# Reshaping an antibody Fv against SinR

The target is the bacterial HTH-type transcriptional regulator SinR: MAKVNVKEYREKKNYTLRQLARISGVAKSTISKVENGRCSPSINTLEKIAIGLNVRITDLFESDYK

The starting Fv, with its heavy (H:) and light (L:) chains each numbered sequentially, is: VH: QVQLVESGPALVKPTQTLTLTCSFSGFSLSDGRVDVSWIRQPPGKALEWLALIFGEDDKTYSSSLKTRLTISKDTSKSQVVLTMTNMDPVDTATYYCARILFDEDLQVMGLDLWGRGTLVTVSS VL: QPVLTQPPSASGTPGQRVTISCSGSSSSFAEYTVSWYQQVPGTAPKLLIYGNSNRASGVPDRFSGSKSATSASLAISGLQSEDEADYYCAAFKNGIILRFVFGGGTKLTVL

Folding the sequences together gives this model.
């Protein structure tokens, strides 16, 4: 099962949830749920977050099938 | 009750540095955010955006003016400060500060509260 | 970032519907969010429309906004004499670097 690691990359940038929400255009509540494992984000949601964090989409999850 | 007020000199000589202060009061500061933008308007002309600062201290400047502008905040005084170097008569304008509006999803929506403006004249 | 083009003037008679356009110069305008401001001469601008189409608090429902991939529009129905003012569109795009850009403004005259 893929593991999402958005929080680690956000914290490396010293971004608050508010900053990432504004920069990525993803709702603050969605980012919080993704970081806490409360939802599986769509590829489009991960792409917006990746753009906001200046990383690749594949950086934001761990999987044996990358 | 919620107010923004610009303050600074009414008259500046060419080449001097302009310092403007945006003071705000009556805000609920429960989230601790000071999110302010500066805009100017030369007499009889269009609005021109200058700079913004978010409460997290990230800042953006007009691309054409960025080498002349510095924006900062002092949260203890509920103030935002704009400096603009090397003033010229073409910089004569009314200078406004305005609050950045966010929606419930914390997306920027516009500038919802404007100060009354302060006229700065640049003249020898 | 786009250049925002507005007609320099517009006019109408009381009761009519008037629209004010705001055209973006860049194909990326579709990604921008637009807000509209009213400025009565001698006063500070006042927010009318935010987030492309939402009315600000206290703004009458005869003001409405819309946006397409290439332009934005402010509509004023039931035109009244107090609507005589300058109207500005502004645009910005979410991102690491967020900048506002303003249109040149439209002077609305109520005949």
């Amino acid at each position: 099962m893929a593991k999402v690691n958005v929080k680690e990359y956000r914290e490396k940038k010293n971004y608050t949830l508010r900053q990432l929400a504004r920069i990525s255009g993803v709702a603050k509540s969605t980012i919080s749920k993704v970081e806490n494992g409360r939802c599986s984000p769509s590829i489009n949601t991960l792409e917006k977050i990746a753009i906001g964090l200046n990383v690749r989409i594949t950086d934001l999850f761990e999987s044996d099938y990358k | 009750q919620v107010q923004l007020v610009e303050s600074g000199p009414a008259l500046v000589k060419p080449t001097q540095t302009l310092t403007l202060t945006c003071s705000f009061s009556g805000f609920s500061l429960s989230d601790g955010r000071v999110d302010v933008s500066w805009i100017r308007q030369p007499p009889g002309k269009a609005l021109e955006w200058l700079a913004l600062i978010f409460g997290e201290d990230d800042k953006t400047y007009s691309s054409s003016l960025k080498t002349r502008l510095t924006i900062s905040k002092d949260t203890s005084k509920s103030q935002v400060v704009l400096t603009m170097t090397n003033m010229d008569p073409v910089d004569t304008a009314t200078y406004y500060c305005a609050r950045i509006l966010f929606d419930e999803d914390l997306q920027v929506m516009g500038l919802d509260l404007w100060g009354r403006g302060t006229l700065v004249t640049v003249s020898s | 970032q786009p250049v925002l083009t507005q007609p320099p003037s517009a006019s109408g008679t009381p009761g009519q519907r008037v629209t004010i356009s705001c055209s973006g110069s860049s194909s990326s305008f579709a990604e921008y969010t637009v807000s509209w401001y009213q400025q009565v001469p001698g006063t500070a601008p006042k927010l009318l429309i935010y987030g492309n189409s939402n009315r600000a608090s206290g703004v009458p429902d005869r003001f409405s906004g819309s946006k397409s991939a290439t332009s934005a529009s402010l509509a004023i129905s039931g035109l009244q004499s107090e609507d005589e003012a300058d109207y500005y569109c502004a645009a910005f795009k979410n991102g690491i670097i967020l900048r506002f850009v303003f249109g040149g403004g439209t002077k609305l005259t109520v005949l």

All structures, and the effect of every swap, are inferred from computational predictions rather than measured.

## Round 1

H:p.Gln107Leu on the binder sends predicted binding up against the starting design. H:Gln107, in CDR-H3, hydrogen-bonds to the backbone of SinR Ala21 and rests on Gly25. Leucine gives up the bond and lies against both residues, which suggests that this patch, where a helix runs into a loop, suits a modest nonpolar side chain.

Two hydrogen bonds also appear, from H:Asp105 to the backbone of SinR Ser29 and between the backbones of L:Gly95 and SinR Arg22. This variant becomes the incumbent.

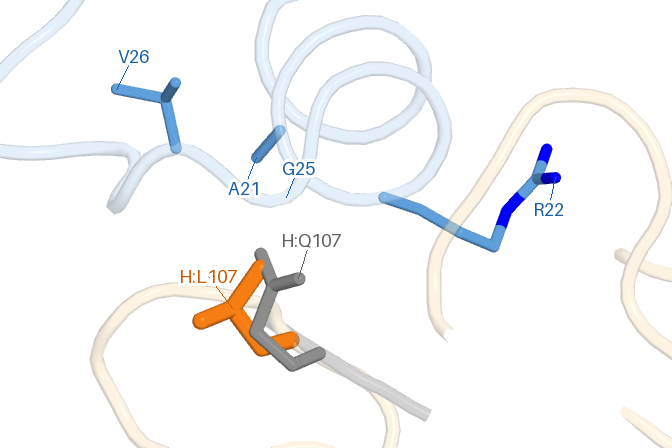
H:p.Gln107Leu beside SinR Ala21, Arg22, Gly25 and Val26, with the old side chain gray, the new one orange and the target residues blue. The close-ups each come from a single predicted structure, whose polar contacts are dashed; the description keeps to bonds found in a majority of the models.

## Round 2

In this binder, H:p.Leu106Glu/L:p.Phe92His/L:p.Ile97Asn is predicted to boost binding. H:Leu106 sits against SinR Arg18 and Lys28. Glutamate keeps both contacts and adds a salt bridge to Arg18, a natural fit between two basic residues. The two CDR-L3 positions make no stable contact with SinR before or after. The bridge is the likeliest explanation, but the three swaps cannot be separated, and all are carried forward.

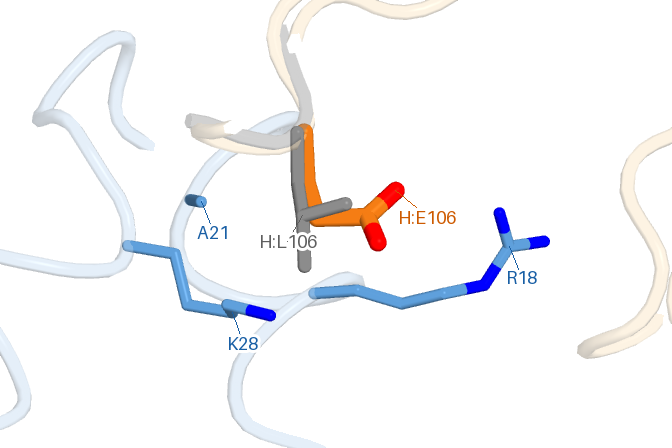
H:p.Leu106Glu with SinR Arg18, Ala21 and Lys28.

## Round 3

For L:p.Leu98Glu, the computed verdict is a severely impaired binder. Neither side chain at this CDR-L3 position holds on to the target, and the only new contacts are those of H:Leu107 with SinR Val26 and Ala27. That does not explain the drop, though a charge here might disturb the antibody's own loop packing. The incumbent stays.

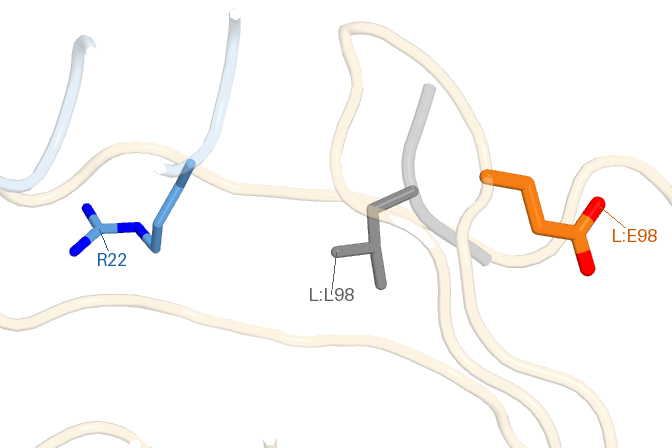
L:p.Leu98Glu with SinR Arg22.

## Round 4

With H:p.Leu107Phe/L:p.Gly95Leu, predicted binding is far down on the incumbent. H:Leu107 leans on SinR Gly25, whereas the ring spreads across Gly25, Val26 and Ala27. Leucine at L:95 loses glycine's backbone hydrogen bond to SinR Arg22 and only grazes Arg22 and Ile23.

Elsewhere, L:Ile96 settles against SinR Ile23, and H:Asp105 lets go of the target's Ser29 backbone. Extra bulk at either site may be prying the loops out of position. Neither swap is kept.

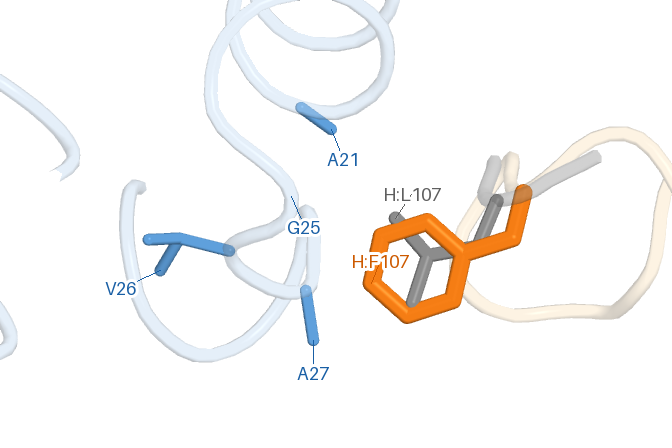
H:p.Leu107Phe with SinR Ala21, Gly25, Val26 and Ala27.

## Round 5

H:p.Arg33Gly/H:p.Asp105Glu does not appreciably alter modelled binding. Glycine removes a CDR-H1 arginine that presses against the equally positive SinR Arg18. Glutamate at H:105 keeps the hydrogen bonds to SinR Ser29 but loses aspartate's contact with Ala27 and its backbone bond to Lys28.

H:Glu104 takes over SinR Arg18 and Lys28 from H:Glu106, whose salt bridge goes. Relief of repulsion and a rearranged CDR-H3 could be cancelling out, or neither may matter much. The incumbent is retained.

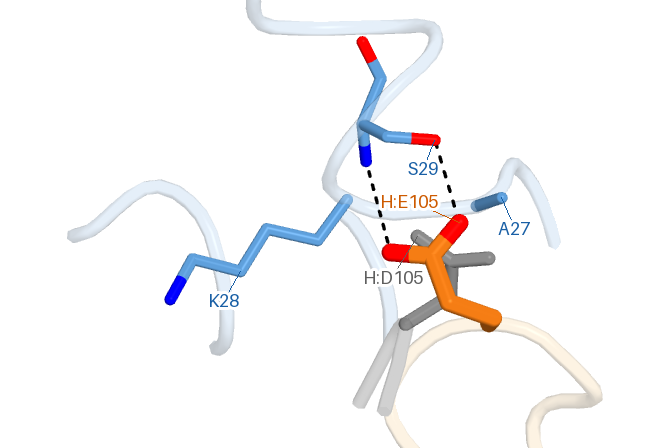
H:p.Asp105Glu with SinR Ala27, Lys28 and Ser29.

## Round 6

The H:p.Gly55Phe/H:p.Glu104Met/L:p.Ile96Val variant is predicted to be an equivalent binder. Before and after, H:55 only brushes SinR Arg18, and H:104 only brushes Lys28. L:96 hydrogen-bonds to SinR Ile23 backbone to backbone, which valine does as readily as isoleucine. H:Phe102 gains contact with the target's Arg18 to no evident benefit, and the swaps are dropped.

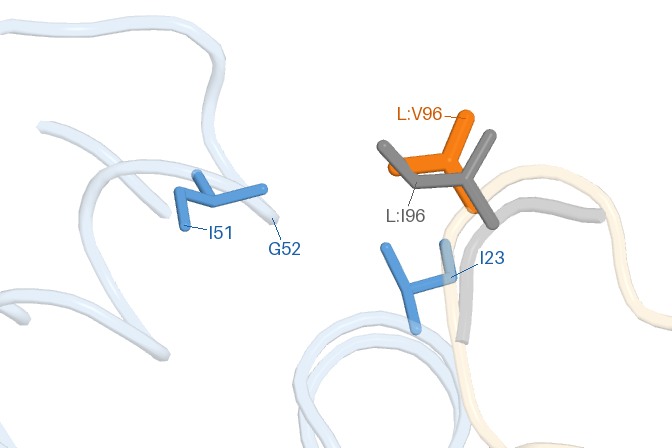
L:p.Ile96Val with SinR Ile23, Ile51 and Gly52.

## Round 7

H:p.Gly55Asn leaves predicted binding flat against the incumbent. Asparagine, like glycine and phenylalanine, hardly reaches SinR Arg18, so this CDR-H2 position looks peripheral and permissive. H:Phe102 again meets that arginine, while H:Glu56 loses its hydrogen bond to SinR Thr16. Glycine stays.

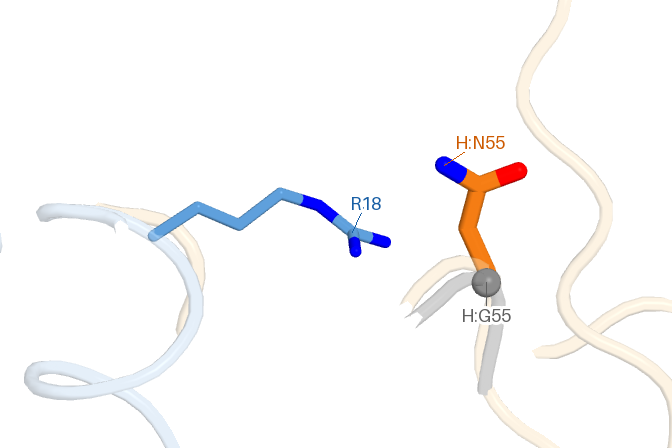
H:p.Gly55Asn with SinR Arg18.

## Round 8

On its own, H:p.Leu107Phe reduces predicted binding. As in round 4, the ring extends leucine's contact with SinR Gly25 to Val26 and Ala27, and H:Asp105 loses its bond to the Ser29 backbone. Here H:Glu106 also loses its salt bridge to SinR Arg18.

The ring seems to buy surface at the expense of its neighbours' polar contacts. The steeper fall in round 4 suggests that L:p.Gly95Leu adds damage of its own. H:Leu107 is retained.

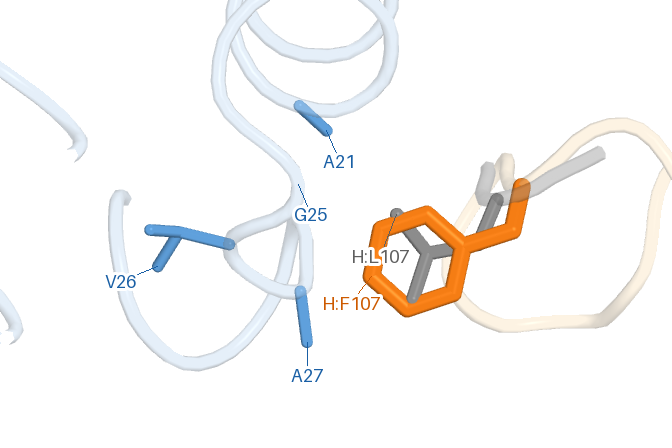
H:p.Leu107Phe beside SinR Ala21, Gly25, Val26 and Ala27.

## Round 9

For H:p.Asp58Ser/L:p.Gly95Thr, the prediction is a badly impaired binder. Both original residues hold SinR Arg22, H:Asp58 by a salt bridge and L:Gly95 by a backbone hydrogen bond. Both links vanish, leaving serine skimming SinR Ile23 and threonine skimming Ile23, Ser24 and Gly25.

H:Glu56 also comes away from SinR Thr16 and Arg18, while H:Leu107 picks up Ala27. A loosened grip on both arginines plausibly explains the fall, though neither swap can be blamed alone. The incumbent stands.

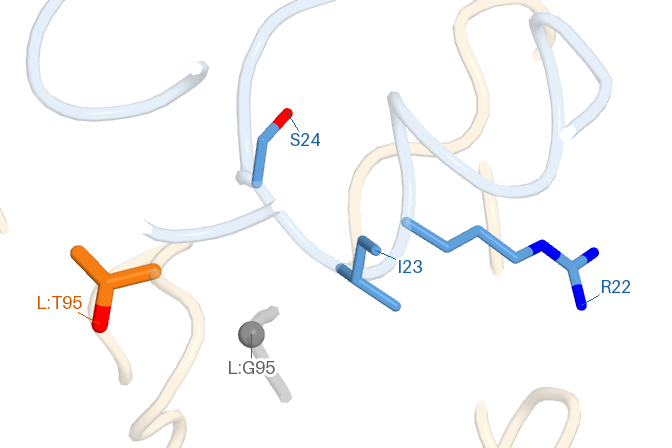
L:p.Gly95Thr with SinR Arg22, Ile23 and Ser24.

## Round 10

With H:p.Glu56Arg/L:p.Asn94Ser, computed binding is level with the incumbent. H:Glu56 bridges SinR Arg18 and Arg22, hydrogen-bonds to Thr16 and lies against Gln19. Arginine instead reaches the target's Lys13 and Asn14 backbones and rests on Tyr15. L:94 is marginal with either side chain.

The pose shifts as well: H:Asp35 trades SinR Arg18 for Arg22, while H:Phe54 and H:Asp58 move from Arg22 to Ile23. This alternative fit may be what absorbs the charge reversal. Neither swap is adopted.

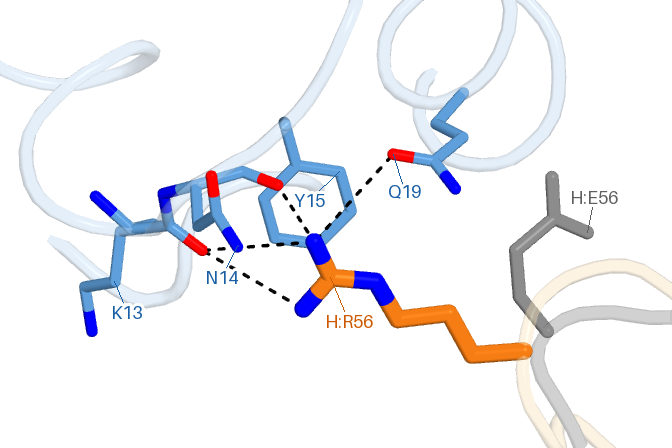
H:p.Glu56Arg with SinR Lys13, Asn14, Tyr15 and Gln19, the old binder overlaid on the new pose.

## Round 11

H:p.Glu56Asn is expected to leave binding essentially unchanged. Glutamate's whole network shrinks to a glancing contact with SinR Gln19. H:Asp35 also loses its bridge to SinR Arg18, and L:Gly95 its bond to Arg22. New packing of H:Leu107 on SinR Ala27 and L:Ile96 on Ile23 may compensate, but the contacts do not really explain such tolerance. The incumbent keeps its glutamate.

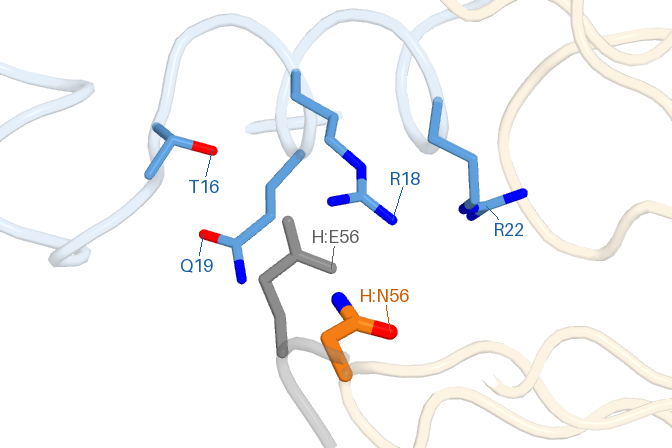
H:p.Glu56Asn with SinR Thr16, Arg18, Gln19 and Arg22.

## Round 12

The modelled verdict on H:p.Val108Glu is an equivalent binder. Valine lies against SinR Arg22, but glutamate forms no lasting contact despite its complementary charge. H:Glu104 moves onto SinR Arg18 and Lys28, taking over the backbone bond to Lys28 from H:Asp105, while H:Glu106 leaves Arg18. CDR-H3 appears to exchange one set of contacts for a comparable one, and valine stays.

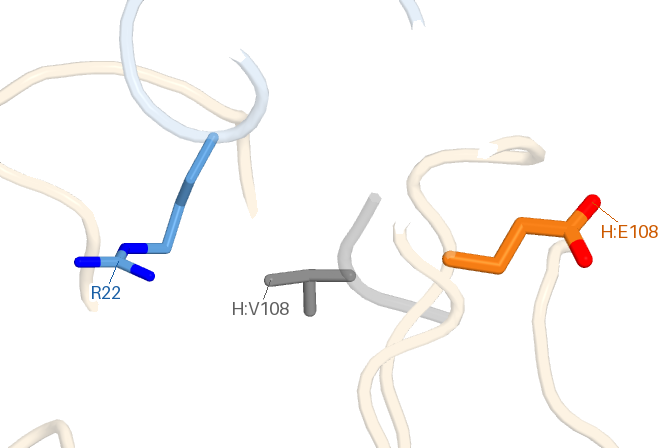
H:p.Val108Glu with SinR Arg22.

## Round 13

H:p.Phe102Trp takes predicted binding far below the incumbent. Phenylalanine rests on SinR Arg22, and tryptophan covers Arg18 as well. H:Asp58 gains packing against Arg22, but H:Glu56 loses its bridge to that arginine and its bond to SinR Thr16.

Round 11 tolerates the loss of those links, so they are an incomplete explanation. The larger indole may crowd the two arginines. The swap is rejected.

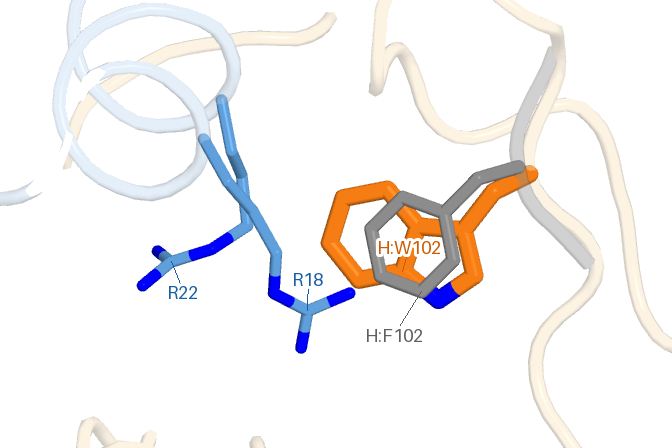
H:p.Phe102Trp with SinR Arg18 and Arg22.

## Round 14

In this binder, H:p.Arg33Gly/L:p.His92Thr boosts predicted binding. Glycine again removes the positive charge pressed against SinR Arg18, while L:92 has no settled target contact as either residue. The gain comes even though H:Glu106 loses its salt bridge to Arg18.

Relief of repulsion is an attractive reading, but the same glycine brings no net gain in round 5. Either H:p.Asp105Glu masks it there or threonine contributes indirectly here. Both swaps enter the incumbent.

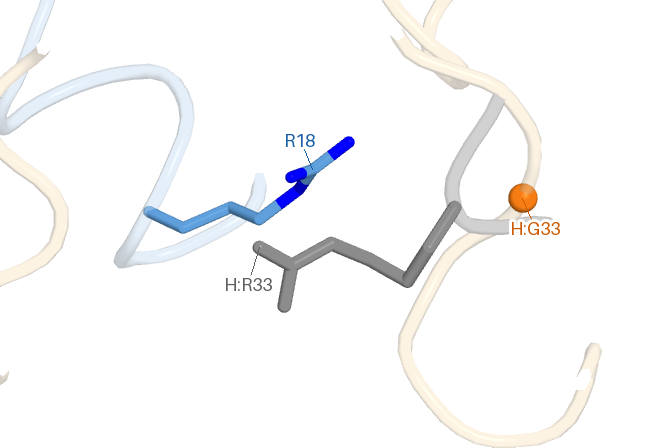
H:p.Arg33Gly with SinR Arg18.

## Round 15

The H:p.Asp57Gly/H:p.Leu111Phe variant is computed to be equivalent to the new incumbent. Neither position, in CDR-H2 and CDR-H3 respectively, engages SinR steadily before or after, which probably explains the indifference. The swaps are left behind.

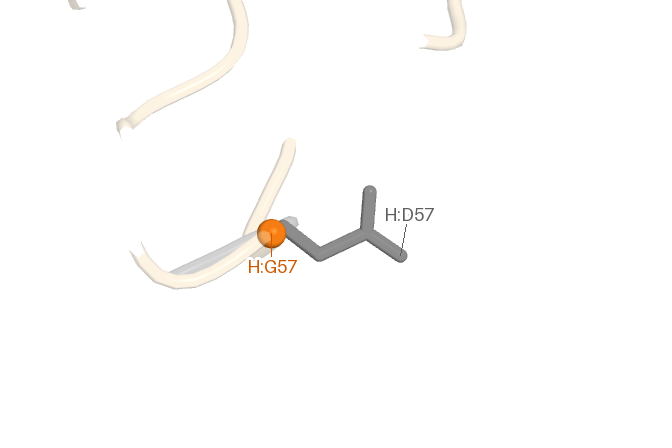
H:p.Asp57Gly, with no SinR residue near enough to be drawn.

## Round 16

With H:p.Glu56Asp/L:p.Leu98Gly, predicted binding is sharply down on the incumbent. Beforehand, H:Glu56 engages SinR Thr16, Arg18, Gln19 and Arg22, while L:Leu98 just grazes Arg22. The variant cannot be placed reliably on the target, so there are no new contacts to read.

Aspartate's shorter reach could matter. However, H:56 tolerates more drastic changes in rounds 10 and 11, and both variants lacking L:Leu98 fare badly, which hints at a structural role for the leucine. The incumbent holds.

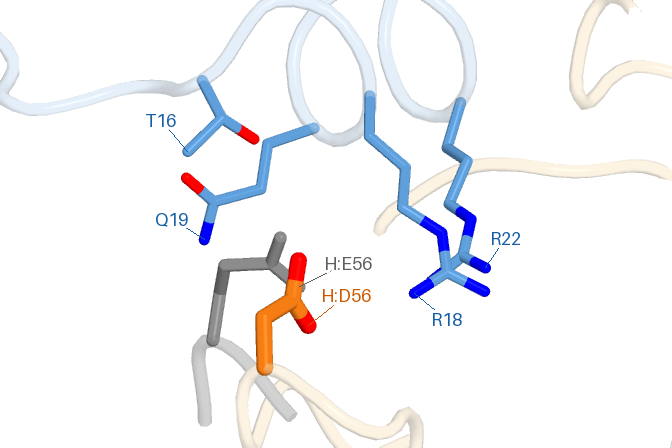
H:p.Glu56Asp with SinR Thr16, Arg18, Gln19 and Arg22.

## The resulting design and what SinR wants

The best design overall is the incumbent from round 14: VH: QVQLVESGPALVKPTQTLTLTCSFSGFSLSDGGVDVSWIRQPPGKALEWLALIFGEDDKTYSSSLKTRLTISKDTSKSQVVLTMTNMDPVDTATYYCARILFDEDELVMGLDLWGRGTLVTVSS VL: QPVLTQPPSASGTPGQRVTISCSGSSSSFAEYTVSWYQQVPGTAPKLLIYGNSNRASGVPDRFSGSKSATSASLAISGLQSEDEADYYCAATKNGINLRFVFGGGTKLTVL

It carries H:p.Arg33Gly/H:p.Leu106Glu/H:p.Gln107Leu/L:p.Phe92Thr/L:p.Ile97Asn. It is predicted to bind far better than the starting Fv, and its interface is modelled with confidence.

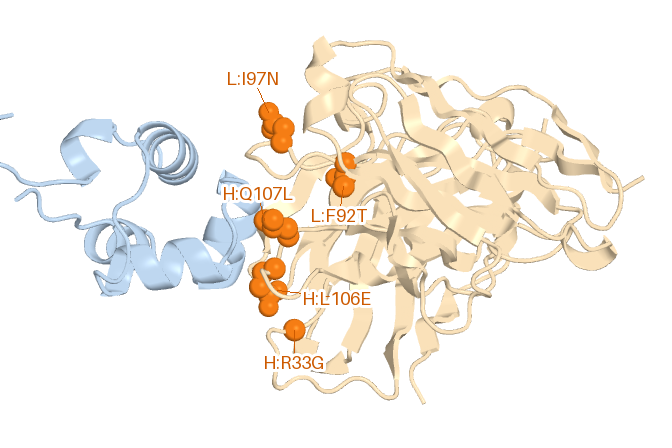
The whole final complex, with SinR pale blue, the binder pale orange and the side chains that differ from the start as orange spheres.

The predictions favor an acidic surround for SinR Arg18 and Arg22. H:Asp35 pairs with the first, H:Asp58 with the second and H:Glu56 with both, although asparagine can replace the last at no evident cost. H:Phe54, H:Val108 and L:Asn94 supply packing against Arg22.

Along CDR-H3, they favor an acid at H:105 to hydrogen-bond with SinR Ser29, and glutamate at H:106, which lies against Arg18 and ends up bridging to Lys28. Leucine at H:107, over SinR Ala21 and Gly25, is the only gain traced to a single swap. CDR-L3 works largely through its backbone, with L:Gly95 bonding to SinR Arg22 and L:Ile96 to Ile23, while the L:Ile96 side chain meets SinR Ile51.

The predictions argue against larger rings at H:102 and H:107, even though these touch more of the target. More tentatively, because the evidence comes mostly from combined swaps, they favor keeping H:Asp58, L:Gly95 and L:Leu98, and avoiding a positive charge at H:33 beside SinR Arg18.